# Mutations in a nanobody against a Leptothrix ochracea DUF6174 protein

Target, a DUF6174 domain-containing protein from Leptothrix ochracea: MKPIHGWAFSTLLFLLTSCGGSAAPAVPPTTWPAVTDRASAGARWAALGIRSYRFTLHTTCFCLPEEDIVITVQSGSMVSAIYALSGQAVPASRVSTLVATSVEGLLALIDSAAARPAAVLNVTYHPSLGYPQSMYIDWVQNMADDEFGYTVVNLTML

Starting nanobody (VHH): QVQLVESGGGLVQPGGSLRLSCAASGFTIDDYSMAWFRQAPGKEREGVSWLAGFIGFATYVDSVKDRFTISRHNANNTVYLQMNMLKPEDTAIYYCAAKEGLGLNSDESKYKYWGQGTQVTVSS

The site combines a target loop carrying C61, F62, C63 and L64 with hydrophobic residues such as V99, L109, W139 and F148, and the charged R94, R116, D145 and D146. Initially, the binder's CDR1 pairs with target R116, CDR2 covers much of the hydrophobic surface, and CDR3 meets the cysteine-bearing loop and the aspartates. Numbering runs sequentially along each chain and follows no antibody scheme.

All complexes are computed models, so every binding outcome is a prediction. Each round mutates the best design so far, called the reference.

## Round 1: D31->N

With D31->N in CDR1, the nanobody is predicted to bind about as well as before, and the reference is unchanged. Binder D31 forms a salt bridge with target R116, whereas the neutral asparagine forms a hydrogen bond. A polar contact appears to be enough here.

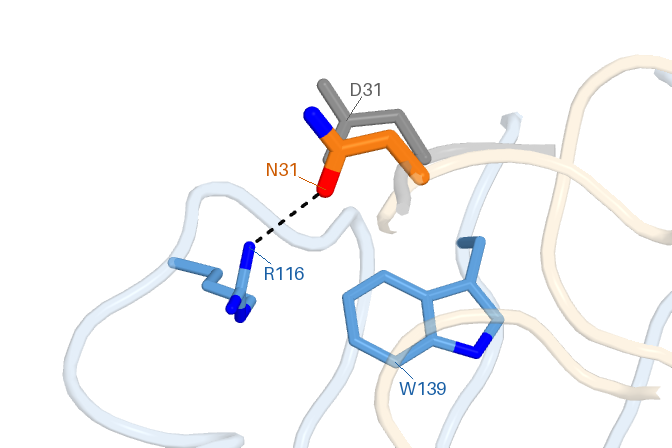
D31->N beside target R116 and W139, with the old side chain gray, the new one orange and target residues blue. These views use one predicted model apiece and draw its polar contacts as dashes; the discussion ignores those that don't recur across predictions.

## Round 2: I55->L and F57->M

The CDR2 pair I55->L and F57->M is predicted to bind far worse and is dropped. In the reference, binder I55 rests against target L109 and F148, and binder F57 against target T59, V99 and F148. The variant cannot be placed reliably. Both replacements are hydrophobic, which suggests that shape matters, although their effects cannot be separated.

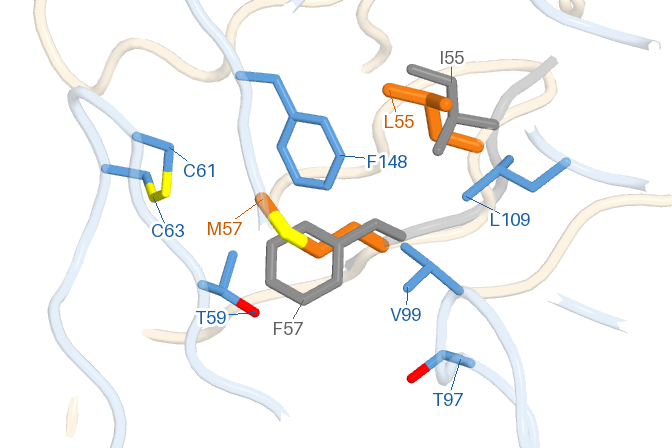
I55->L and F57->M among target residues including T59, V99, L109 and F148.

## Round 3: I55->W and G101->N

Combining I55->W in CDR2 with G101->N in CDR3 makes predicted binding far worse, so neither is kept. Binder G101 only grazes target W139, V140 and D146, and the variant has no dependable pose. Tryptophan may be too large for the space beside target L109 and F148, or CDR3 may need the flexibility of glycine.

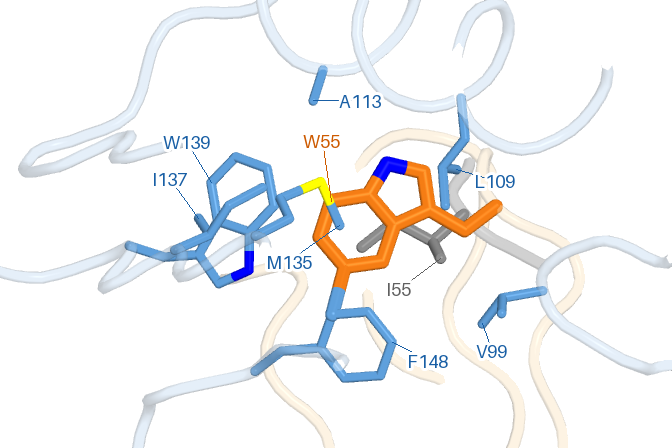
I55->W with nearby target residues including L109, A113, W139 and F148.

## Round 4: F54->L and F57->Y

The variant carrying F54->L and F57->Y in CDR2 is predicted to bind better and becomes the reference. Binder L54 keeps the contacts with target R116 and W139 but gives up S112 and A113, which binder I55 now reaches. Binder Y57 stays on target V99 and F148 and exchanges target T59 for C61.

Elsewhere, binder Y60 gains packing against target T97, binder A58 loses its packing and backbone hydrogen bond there, and binder D30 loses its salt bridge to target R116. CDR2 seems to settle into a better fit, but this round alone credits neither mutation.

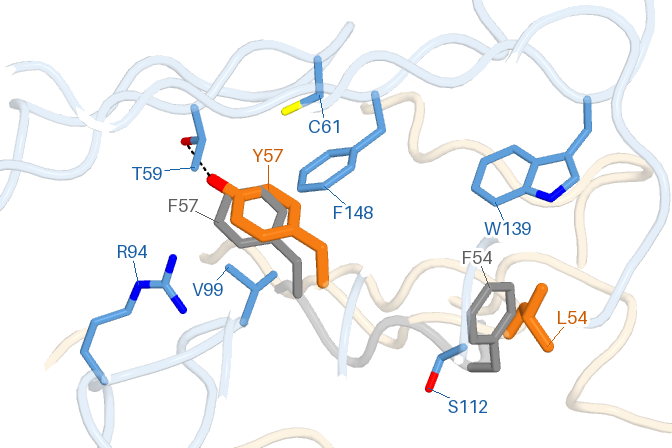
F54->L and F57->Y with target residues including C61, V99, S112, W139 and F148.

## Round 5: N105->S

N105->S in CDR3 is predicted to bind far worse, and the reference keeps asparagine. Binder N105 makes only slight contact with target F62 and D145, yet the serine variant yields no trustworthy complex. Those contacts do not explain so large an effect. The amide may help shape CDR3.

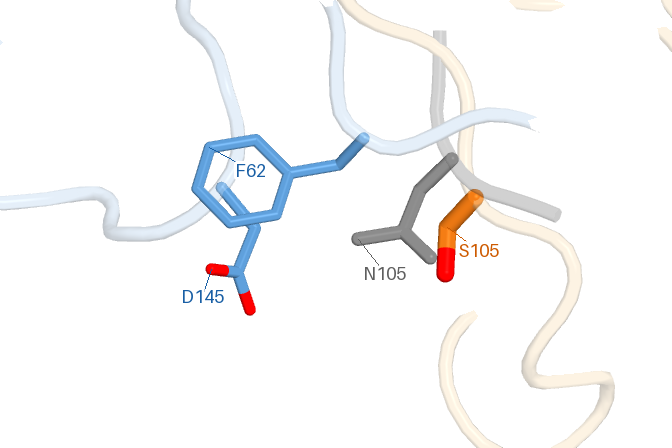
N105->S laid onto the earlier design's pose, beside target F62 and D145.

## Round 6: T59->D and L104->I

Predicted binding is far worse with T59->D in CDR2 and L104->I in CDR3, and both are discarded. Binder T59 and L104 each lie against target C63, while the positions of their replacements are uncertain. A charge next to cysteine could be unfavorable, as could branching closer to the CDR3 backbone.

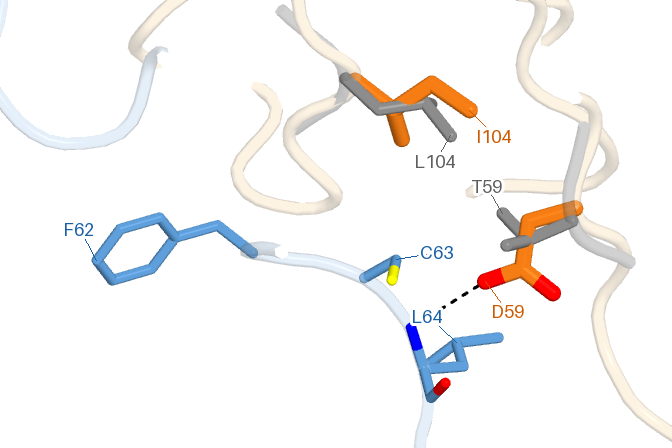
T59->D and L104->I next to target F62, C63 and L64.

## Round 7: N105->G

A nanobody with N105->G is predicted to bind far worse, leaving the reference in place. Glycine removes the side chain that brushes target F62 and D145, and no reliable binding geometry emerges. Added flexibility may contribute, but the similar result with serine points toward loss of the asparagine itself.

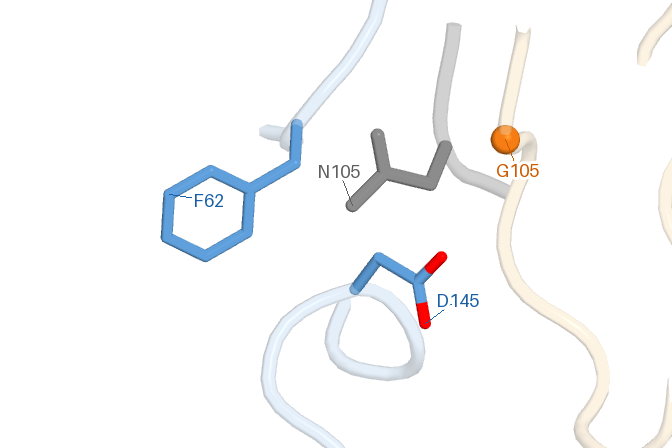
N105->G near target F62 and D145.

## Round 8: Y57->F

The CDR2 reversion Y57->F is predicted to bind far worse, so tyrosine stays. Phenylalanine still meets target V99 and F148 but shifts from target C61 to T59. Binder I55 loses target S112 and A113, and binder D66 loses a backbone hydrogen bond to target S93, while binder A58 regains packing on target T97. Since only a hydroxyl is removed, that group likely helps position the ring and the surrounding loop.

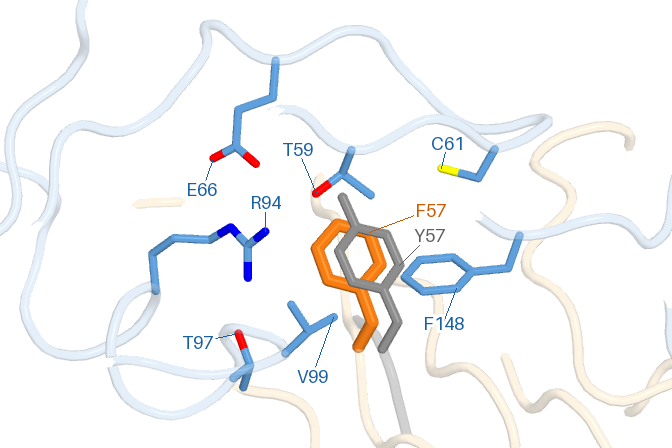
Y57->F among target residues including T59, C61, V99 and F148.

## Round 9: D31->L and E100->Y

Together, D31->L in CDR1 and E100->Y in CDR3 give far worse predicted binding and are not retained. Leucine cannot reproduce the salt bridge from binder D31 to target R116, and tyrosine adds bulk where binder E100 scarcely reaches target M143. With no credible pose for the variant, either mutation could be responsible.

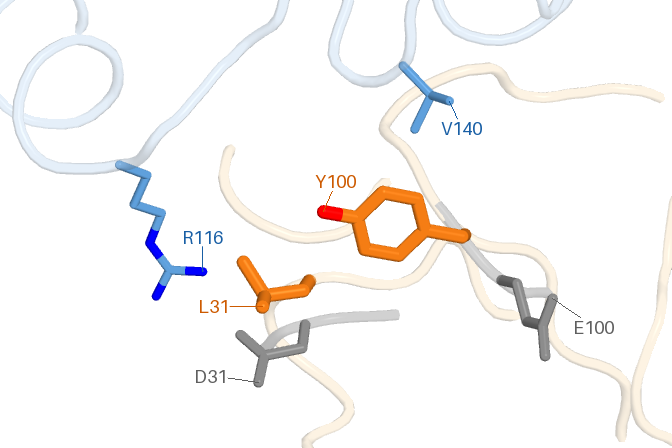
D31->L and E100->Y with target R116 and V140.

## Round 10: Y57->F and G101->S

Pairing Y57->F with G101->S gives a design predicted to bind far worse, and the reference stands. Binder S101 forms a hydrogen bond to target D146, which glycine only skims, but binder L102 loses its backbone bond to that residue. Binder F57 again trades target C61 for T59, and binder I55 leaves target S112. Given round 8, the missing hydroxyl could account for the result, and the serine does not make up for it.

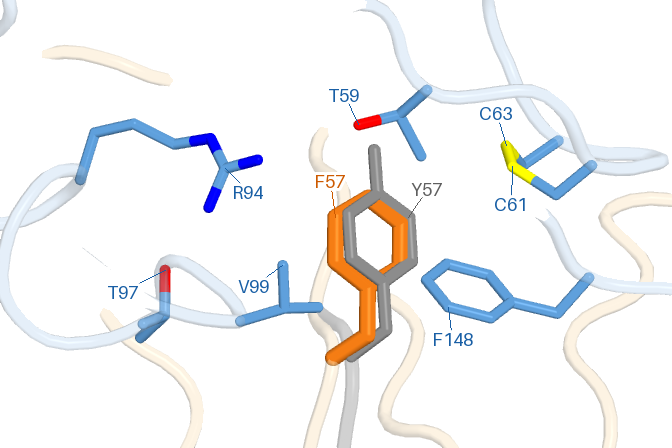
Y57->F with target residues including T59, C61, C63, V99 and F148.

## Round 11: D31->A and N105->L

The combination of D31->A and N105->L is predicted to bind far worse and is set aside. Alanine removes the carboxylate that pairs with target R116, and leucine removes the amide near target F62 and D145. The variant's placement is unresolved. Rounds 5 and 7 suggest that losing binder N105 could suffice, so the cost of alanine is unknown.

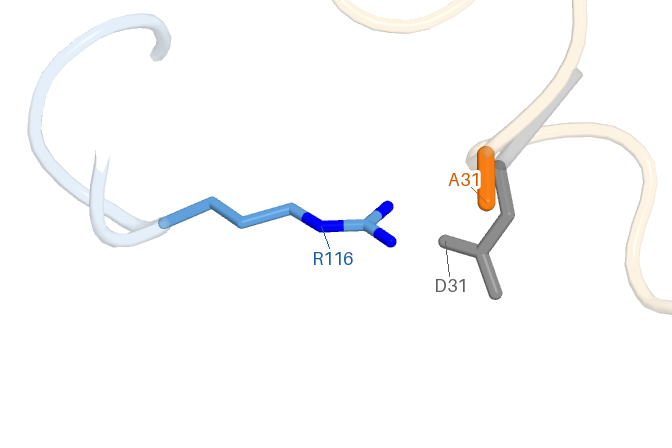
D31->A laid onto the earlier design's pose, beside target R116.

## Round 12: Y57->M

With Y57->M, the nanobody is predicted to bind far worse, and tyrosine is retained. Like phenylalanine, methionine contacts target T59, V99 and F148 but misses C61. Binder I55 again loses target S112 and A113, and binder D66 its bond to target S93. The shared pattern suggests that hydrophobic bulk alone does not seat CDR2 as tyrosine does.

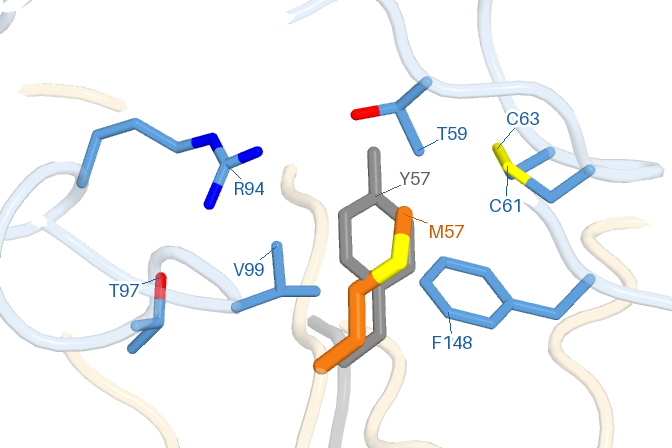
Y57->M among target residues including T59, C61, V99 and F148.

## Round 13: A58->D and N105->Y

A58->D in CDR2 with N105->Y in CDR3 is predicted to bind far worse, and neither carries forward. In the reference, the backbone of binder A58 hydrogen-bonds to target R94. An aspartate might pair with that arginine, but the variant's model is too uncertain to tell. Replacing binder N105 near target F62 and D145 is again a plausible cause.

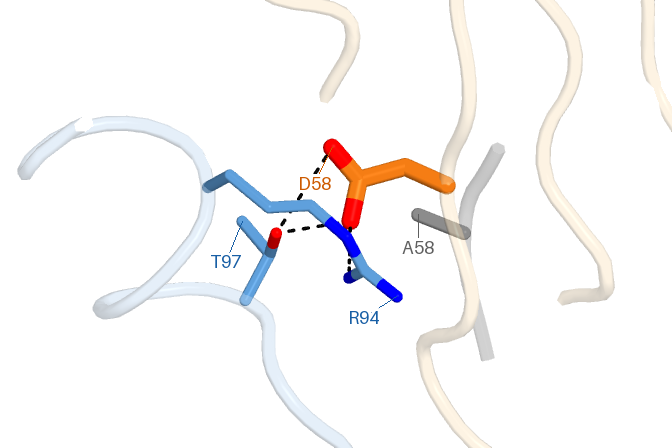
A58->D beside target R94 and T97.

## Round 14: L54->E

L54->E in CDR2 is predicted to bind worse, so the reference keeps leucine. Glutamate forms a salt bridge with target R116 in place of packing against R116 and W139. Binder A58 recovers its contacts with target T97, but binder I55 loses target S112 and A113, and binder Y57 loses target C61. The charge pair apparently does not repay the lost packing.

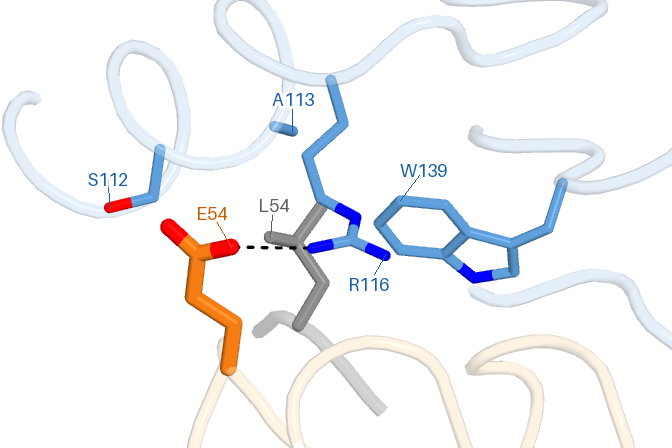
L54->E with target S112, A113, R116 and W139.

## Round 15: D31->N

On the reference carrying L54 and Y57, D31->N is predicted to bind better and is adopted. As in round 1, a hydrogen bond replaces the salt bridge to target R116, so this contact does not explain the different outcomes. The mutation's value seems to depend on CDR2, whose residue 54 touches the same arginine.

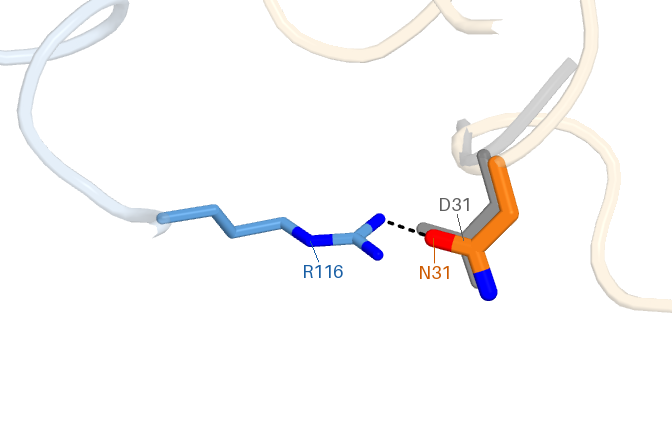
D31->N next to target R116.

## Round 16: L54->G and S106->I

Adding L54->G in CDR2 and S106->I in CDR3 gives a design predicted to bind better, which becomes the reference. Glycine gives up packing on target R116 and W139, keeping only a faint contact with the arginine. Binder I106 preserves serine's backbone hydrogen bond with target F62 and its packing on C63 and L64. Binder T59 gains a hydrogen bond to the backbone of target L64.

Isoleucine may cover this nonpolar loop more fully, and glycine may let CDR2 relax, but neither mutation is tested alone.

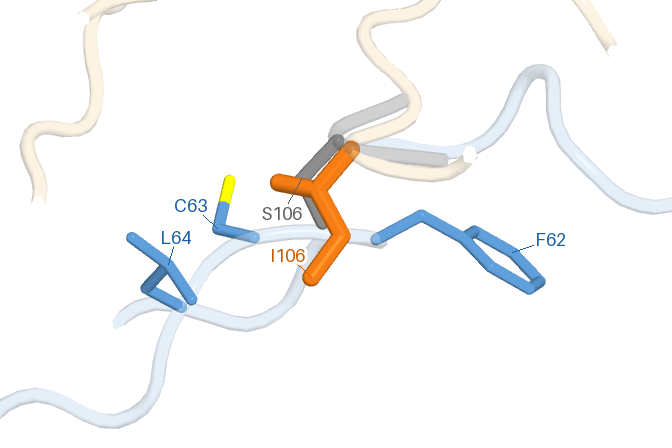
S106->I against target F62, C63 and L64.

## The resulting design

The best design overall carries D31->N, F54->G, F57->Y and S106->I. It is predicted to bind far better than the starting nanobody, and its interface is modelled with confidence.

Final sequence: QVQLVESGGGLVQPGGSLRLSCAASGFTIDNYSMAWFRQAPGKEREGVSWLAGGIGYATYVDSVKDRFTISRHNANNTVYLQMNMLKPEDTAIYYCAAKEGLGLNIDESKYKYWGQGTQVTVSS

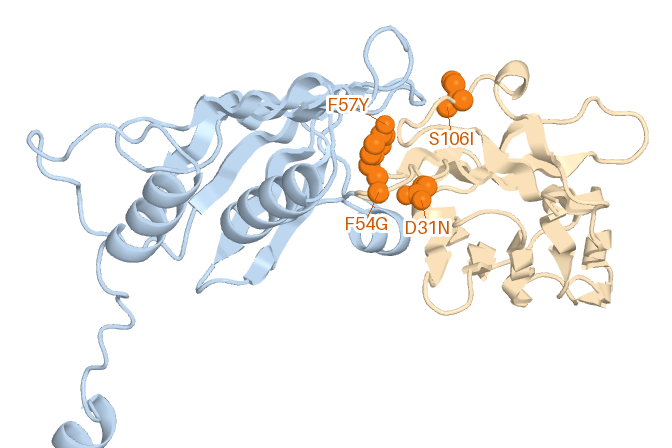
The final complex, with the target pale blue, the binder pale orange and side chains that differ from the start as orange spheres.

## What the predictions favor

In CDR2, the predictions favor tyrosine at binder position 57, against target C61 and F148, over phenylalanine or methionine. The preferred designs also have binder I55 spanning target L109, S112, A113 and F148. Leucine and tryptophan at 55 fare poorly, though only paired mutations test them. Binder position 54 needs no large side chain in the final design, and glutamate there is disfavored despite its salt bridge.

In CDR3, the models favor keeping N105, which in the final complex lies against target F62 and hydrogen-bonds to D145. Serine and glycine there are each costly, and pairs containing leucine or tyrosine fare as badly. Around target C63 and L64, the favored design presents uncharged binder residues T59, L104 and I106, with the backbone of I106 bonded to target F62.

In CDR1, the predictions favor a polar partner for target R116 at binder position 31, with asparagine matching or exceeding aspartate. Nonpolar residues there appear only in disfavored pairs. Across the site, the models argue against gaining a charge pair or hydrogen bond at the expense of the packing around binder I55 and Y57.